# A nanobody series against the putative ribosomal protein YlxQ

The starting design is a 118-residue nanobody (VHH) whose three binding loops, CDR1 to CDR3, sit against the putative ribosomal protein YlxQ from Clostridiaceae. Every structure and binding outcome described here is computed rather than measured.

Target sequence: MVDKFLQFMGLIKRAGKLLEGYNKCEEAIRRNRVHFVIMSQDVSKNTWEKFLNYNDKYKVPVVKTIYTGEEIGNAIGSSEIKVVGVTDKNMGKALMNLLKKNEKL

Starting design: EVQLVESGGGLVQPGGSLTLSCAASGSFFDLLNFAWYRQAPGKKRELVAGINAGGRTIYMDSVKGRFTISRDNAKNSVYLQMNSLRAEDTAVYYCAARWMGWDRDYYWGQGTLVTVSS

This is the structural model for those sequences.
Amino acid sequence: MVDKFLQFMGLIKRAGKLLEGYNKCEEAIRRNRVHFVIMSQDVSKNTWEKFLNYNDKYKVPVVKTIYTGEEIGNAIGSSEIKVVGVTDKNMGKALMNLLKKNEKL
Amino acid sequence: EVQLVESGGGLVQPGGSLTLSCAASGSFFDLLNFAWYRQAPGKKRELVAGINAGGRTIYMDSVKGRFTISRDNAKNSVYLQMNSLRAEDTAVYYCAARWMGWDRDYYWGQGTLVTVSS
Repeated sequence: MVDKFLQFMGLIKRAGKLLEGYNKCEEAIRRNRVHFVIMSQDVSKNTWEKFLNYNDKYKVPVVKTIYTGEEIGNAIGSSEIKVVGVTDKNMGKALMNLLKKNEKL
Repeated sequence: EVQLVESGGGLVQPGGSLTLSCAASGSFFDLLNFAWYRQAPGKKRELVAGINAGGRTIYMDSVKGRFTISRDNAKNSVYLQMNSLRAEDTAVYYCAARWMGWDRDYYWGQGTLVTVSS
């Protein structure tokens, strides 16, 4: 079973274009270095609401996914991670399109 | 924040057609799921049609074949084409949006009135 979204996230990390965790993503957003933010299914309400405010303020897309923090961490060879950011515009767009293909009604 | 403005409502005879439009403000329109809901007087608000960020659509049974939901990401707009209108389609129609992957309540427009009457 191959999950193309998680597989591509691993590729983004190997390319050096993935920010891992709340603090790194928050700092990078303030400096306009993030093109797409992905959150785990199990991200806390406070974290999700804070990054929604950043969506409005800094014009960065923020999406909550069906994947748990454990699943995201495993896909990139890391411990549990609930917030990741993509620093390459084209890779962020490609990852976003993979997520749209899996979107439920 | 997402703001939604509906237009295109009005009075139409049975068997007639209308196109409703929903203009969405804010960034990242292509990451939103949209739906049209309607509410007739004294009734609960009900889902009419939905279109997700991937372009997949759903319709309530009573409108299948008569209504078509669509989106134009270049114009930040969602449409409901309503054909073969019936008196029971009379309602205030609401555009609704939410971020894909998110299970929060929708953002809502103000509504546009559709009246189907002779």

Numbering is sequential along each chain and follows no antibody scheme. In CDR1, Phe28 and Leu31 gather around target Pro61, while Asp30 forms a salt bridge with target Lys100. CDR2 meets the target's C-terminal tail, Glu103 to Leu105. CDR3 spans the target's helical Trp48 and Leu52, strand residues Val63 and Lys64, and the end of its last helix.

Each design makes one change to the template, meaning the best design so far, and is compared with it.

## CDR1 and CDR2 at the last helix and tail

Glutamate in place of Leu31 in the binder likely gives a far poorer binder than the template. Leucine rests against target Pro61 and Met96, whereas the variant cannot be placed reliably on the target. A plausible reason is the cost of burying a carboxylate against nonpolar side chains.

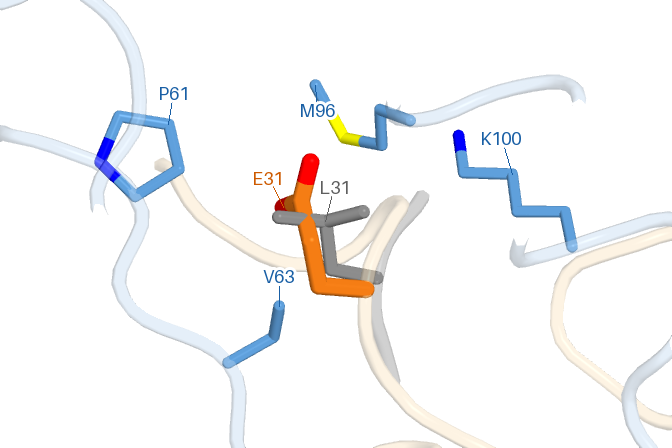
Glutamate (orange) in place of binder Leu31 (gray), with target Pro61, Val63, Met96 and Lys100 in blue. In every panel, a dashed line is a polar contact in that particular model; only those that persist from model to model count as bonds in the text.

With glutamate in place of Ala53 in CDR2, the design is predicted to underperform the template by a wide margin. Alanine only grazes target Lys100, and the variant has no dependable binding geometry. Although glutamate could in principle pair with that lysine, repulsion from nearby target Glu103 may dominate.

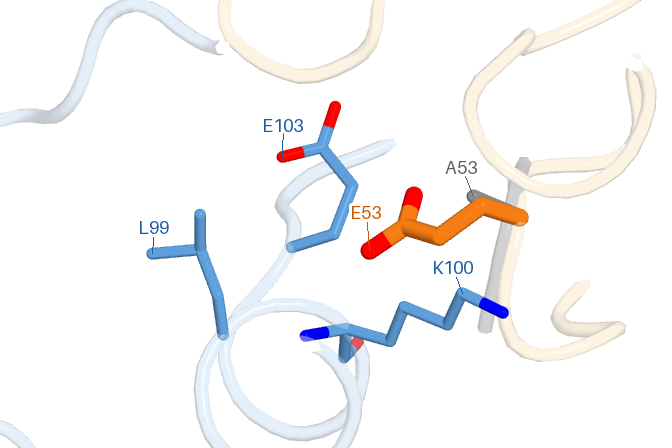
Glutamate in place of binder Ala53, overlaid on the earlier design's pose, with target Leu99, Lys100 and Glu103.

For threonine in place of Asn52 in CDR2, the verdict is a predicted gain, and this design becomes the template. Asparagine hydrogen-bonds to the backbone of target Glu103 and Lys104; threonine instead packs along all three tail residues. Binder Asn33 gains contact with target Leu105, while binder Arg56 loses that contact and its hydrogen bonds to the target backbone. A compact, branched side chain may fit the tail well enough to outweigh these losses.

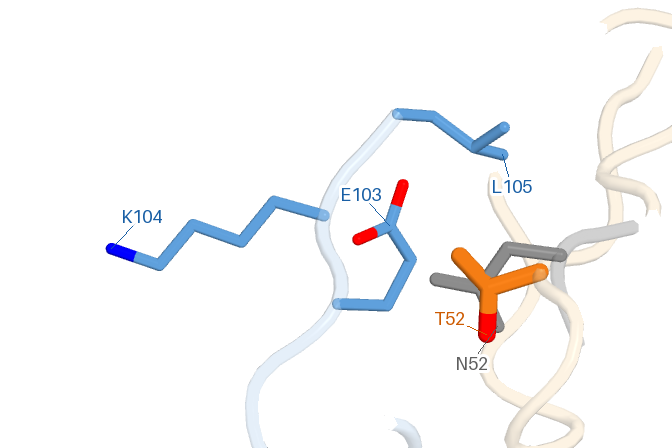
Threonine in place of binder Asn52, with target Glu103, Lys104 and Leu105.

## CDR3 along the target strand

Arginine in place of Gly101 in CDR3 likely makes a poorer binder than the template. It keeps glycine's backbone hydrogen bond to target Glu103 and adds a salt bridge there. It also contacts target Val63, which binder Met100 no longer reaches. The added side chain may disturb how the loop is seated.

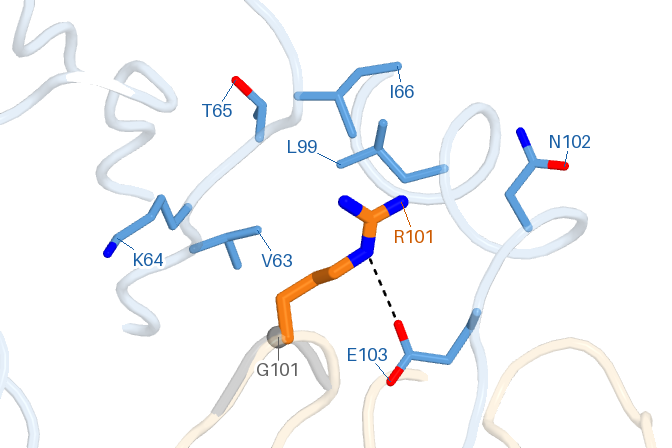
Arginine in place of binder Gly101, with the old binder overlaid on the new pose beside target Val63, Lys64 and Glu103.

The design with glutamine in place of binder Gly101 is also expected to underperform the template. The backbone bond survives, and glutamine adds hydrogen bonds to target Glu103 and the Ile66 backbone while lying against Lys64 and Thr65. These extra contacts do not explain the decline, which may reflect a loop shape that glycine adopts more easily.

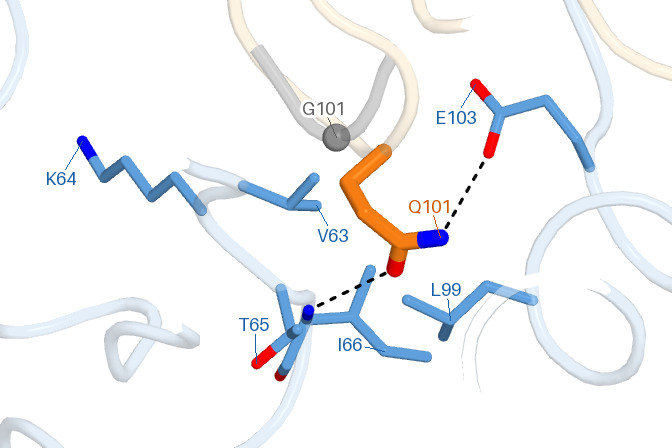
Glutamine in place of binder Gly101, with target Lys64, Thr65, Ile66 and Glu103.

Proline in place of Trp102 in CDR3 brings a large predicted gain and is carried forward. Tryptophan contacts target Trp48 and Lys64, whereas proline settles against Lys64, Thr65 and Ile66. Binder Asp30 loses its backbone hydrogen bond to target Lys100. Because proline restricts backbone rotation, it may hold CDR3 in a shape suited to the end of the strand.

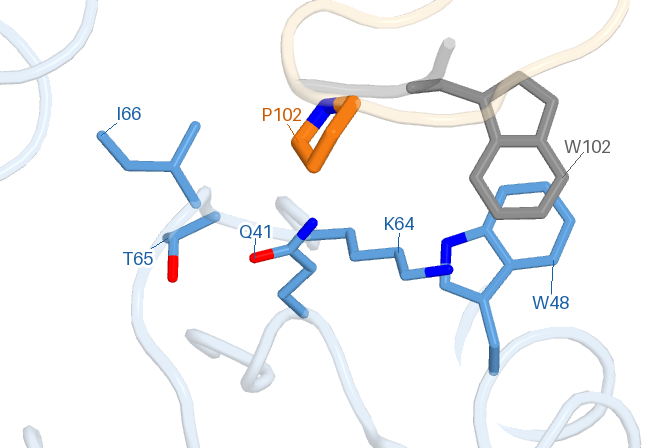
Proline in place of binder Trp102, with target Trp48, Lys64, Thr65 and Ile66.

## Around the C-terminal tail

Proline in place of Ala53 in the binder is likely on par with the template, so alanine stays. Where alanine only brushes target Lys100, proline packs against both Lys100 and Glu103 without evident benefit. The position seems to tolerate a compact, uncharged residue far better than glutamate.

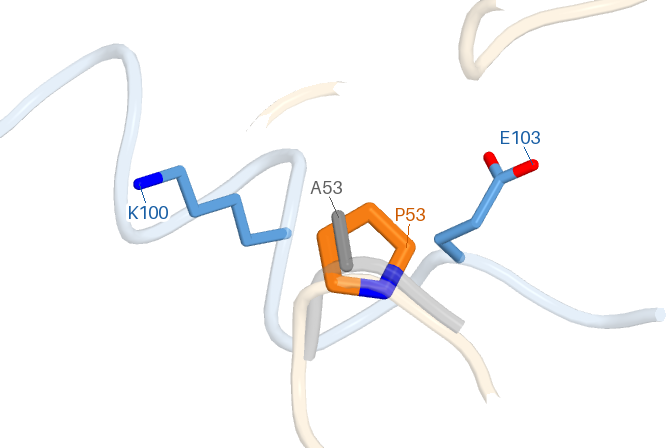
Proline in place of binder Ala53, with target Lys100 and Glu103.

With isoleucine in place of Arg98 in CDR3, the design is predicted to fall far below the template. Arginine makes only marginal contact with target Lys104 and Leu105, yet the variant yields no trustworthy complex. The contacts do not account for this; branching close to the backbone may distort the base of the loop.

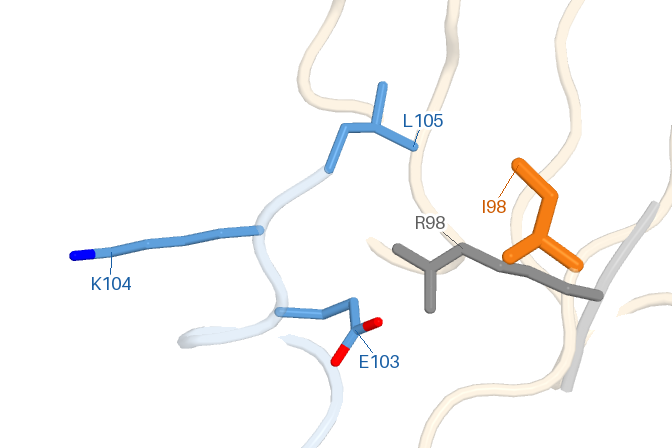
Isoleucine in place of binder Arg98, overlaid on the earlier design's pose, with target Glu103, Lys104 and Leu105.

For histidine in place of binder Thr52, the computed verdict is a loss. Histidine touches the same three tail residues and adds a hydrogen bond to the backbone of target Glu103. Elsewhere, binder Asp103 gains a salt bridge with target Lys64, and binder Arg104 leaves target Trp48. Both histidine and asparagine bond to the tail yet trail threonine, suggesting that compact shape matters more here.

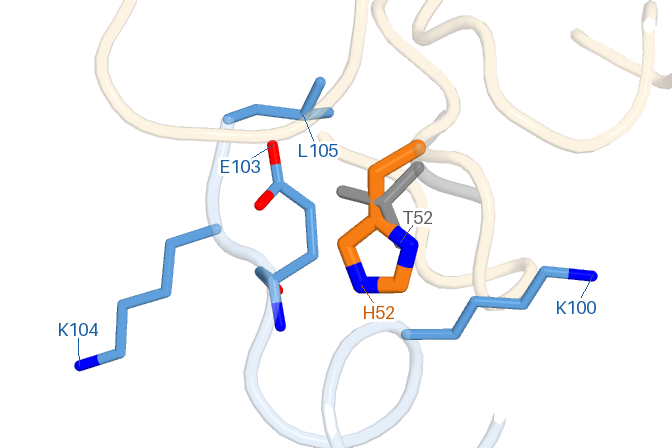
Histidine in place of binder Thr52, with target Glu103, Lys104 and Leu105.

Phenylalanine in place of Arg98 in CDR3 likely gives a better binder than the template, and the change is kept. The ring packs against target Leu105, which arginine scarcely reaches. Binder Asp103 gains packing and a salt bridge with target Lys64, binder Arg104 trades target Trp48 for a hydrogen bond to the Lys104 backbone, and binder Pro102 leaves target Ile66. Given the isoleucine result, the benefit probably depends on shape and reach as well as hydrophobicity.

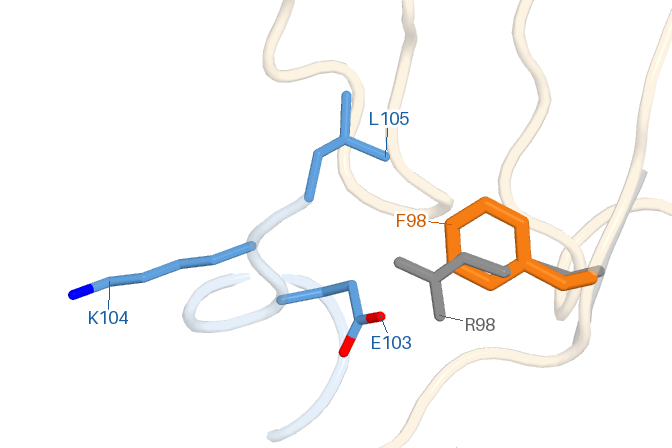
Phenylalanine in place of binder Arg98, with target Glu103, Lys104 and Leu105.

## The polar contacts of CDR1

With arginine in place of binder Ser27, the design is predicted to match the template, which keeps serine. Serine hydrogen-bonds to target Lys59. Arginine lies against target Asp56 and Lys59, forming a salt bridge with the aspartate and a hydrogen bond to its backbone. Repulsion from the lysine may cancel that advantage.

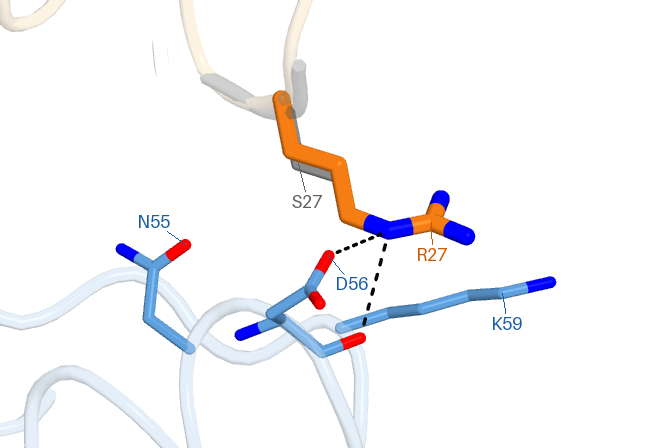
Arginine in place of binder Ser27, with target Asn55, Asp56 and Lys59.

Lysine in place of binder Asn33 registers as a predicted loss. A salt bridge replaces the hydrogen bond to target Glu103, and lysine also bonds to the backbone of target Lys104. Binder Arg56 regains its bonds to the target backbone, but packing is lost between binder Phe98 and target Leu105, and between binder Asp30 and target Lys100. That packing may be worth more than the new polar contacts.

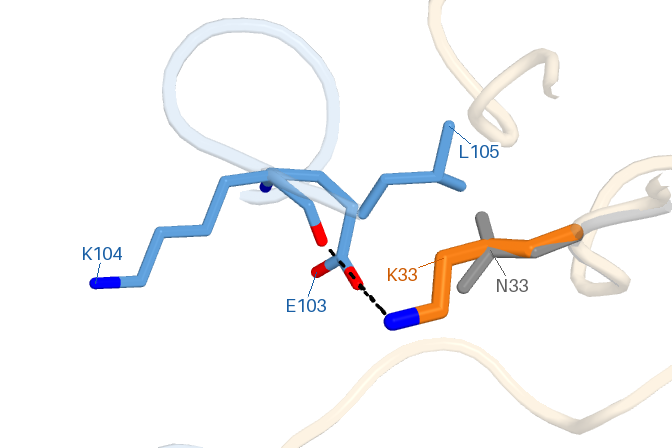
Lysine in place of binder Asn33, with target Glu103, Lys104 and Leu105.

## The middle of CDR3 and the edge of CDR2

Tyrosine in place of Pro102 in CDR3 likely makes a poorer binder than the template. Both residues touch target Gln41 and Lys64; tyrosine exchanges Thr65 for Ile66 and adds a backbone-to-backbone hydrogen bond with Lys64. However, binder Asp103 loses its packing and salt bridge with that lysine, and binder Leu31 leaves target Val63. As with tryptophan, an aromatic ring seems not to substitute for proline's constraint.

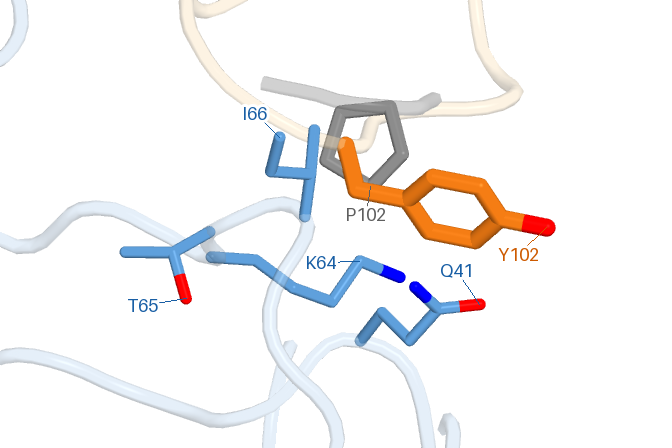
Tyrosine in place of binder Pro102, with target Gln41, Lys64, Thr65 and Ile66.

The design with alanine in place of binder Gly101 is expected to underperform the template. Alanine touches target Lys64 but loses the backbone hydrogen bond to target Glu103. Neighbouring CDR3 residues gain contacts, although binder Asp103 stops packing against that lysine. Arginine and glutamine keep the bond and still fall short, so the shared cause may be glycine's lost backbone freedom.

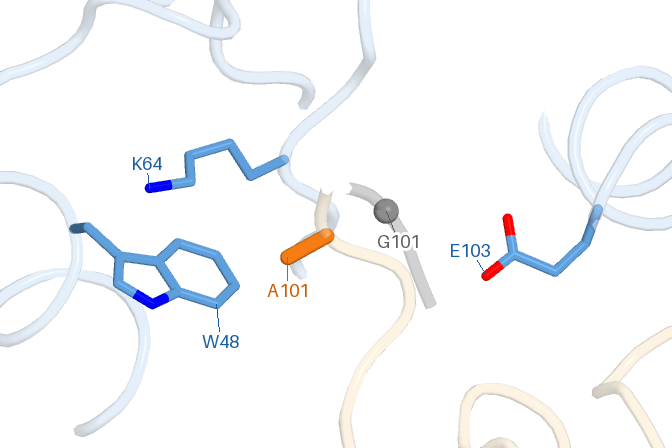
Alanine in place of binder Gly101, with target Trp48, Lys64 and Glu103.

For valine in place of Ile51 in CDR2, the computed verdict is neutral, and isoleucine stays. Either side chain only skims target Leu105, so removing one carbon alters little at the interface.

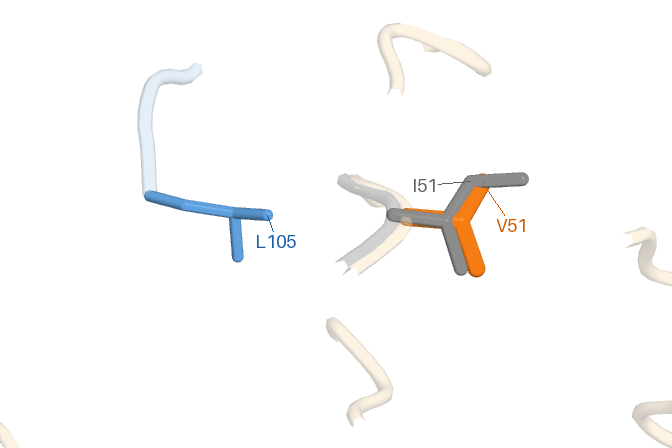
Valine in place of binder Ile51, with target Leu105.

Glycine in place of Met100 in CDR3 likely gives a far poorer binder than the template. Methionine reaches among target Val63, Leu99, Lys100 and Glu103, linking the strand, last helix and tail. Without it, no convincing bound arrangement emerges, probably because glycine leaves that space empty and loosens the loop.

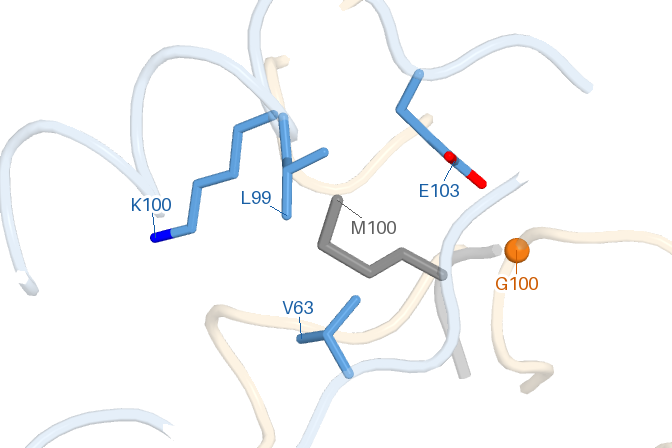
Glycine in place of binder Met100, overlaid on the earlier design's pose, with target Val63, Leu99, Lys100 and Glu103.

## The whole interface

The best design carries threonine in place of Asn52, phenylalanine in place of Arg98 and proline in place of Trp102. It is predicted to bind far better than the starting design, and its interface is modelled with confidence.

Final sequence: EVQLVESGGGLVQPGGSLTLSCAASGSFFDLLNFAWYRQAPGKKRELVAGITAGGRTIYMDSVKGRFTISRDNAKNSVYLQMNSLRAEDTAVYYCAAFWMGPDRDYYWGQGTLVTVSS

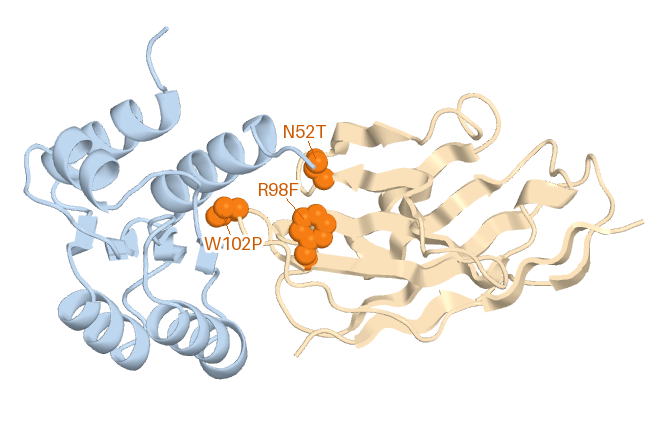
The final complex, with the target pale blue, the binder pale orange and side chains that differ from the start as orange spheres.

The predictions favor a binder with nonpolar anchors: Leu31 against target Pro61, Val63 and Met96, and Met100 between the strand and last helix. Binder Phe28 and Trp99 add aromatic packing, though neither is varied here. At the target's tail, the preferred binder residues are a compact threonine at 52, a neutral asparagine at 33 and a phenylalanine at 98 that reaches target Leu105. Along the strand, CDR3 fares best with glycine at 101 followed by proline at 102, with Asp103 paired to target Lys64.

The predictions argue most strongly against glutamate at binder position 31 or 53, isoleucine at 98 and removal of the side chain at 100. They also disfavor side chains at 101, large aromatics at 102, histidine at 52 and lysine at 33, while the changes tried at 27 and 51 make little difference. Overall, they favor close packing and a suitable loop shape over additional hydrogen bonds or salt bridges.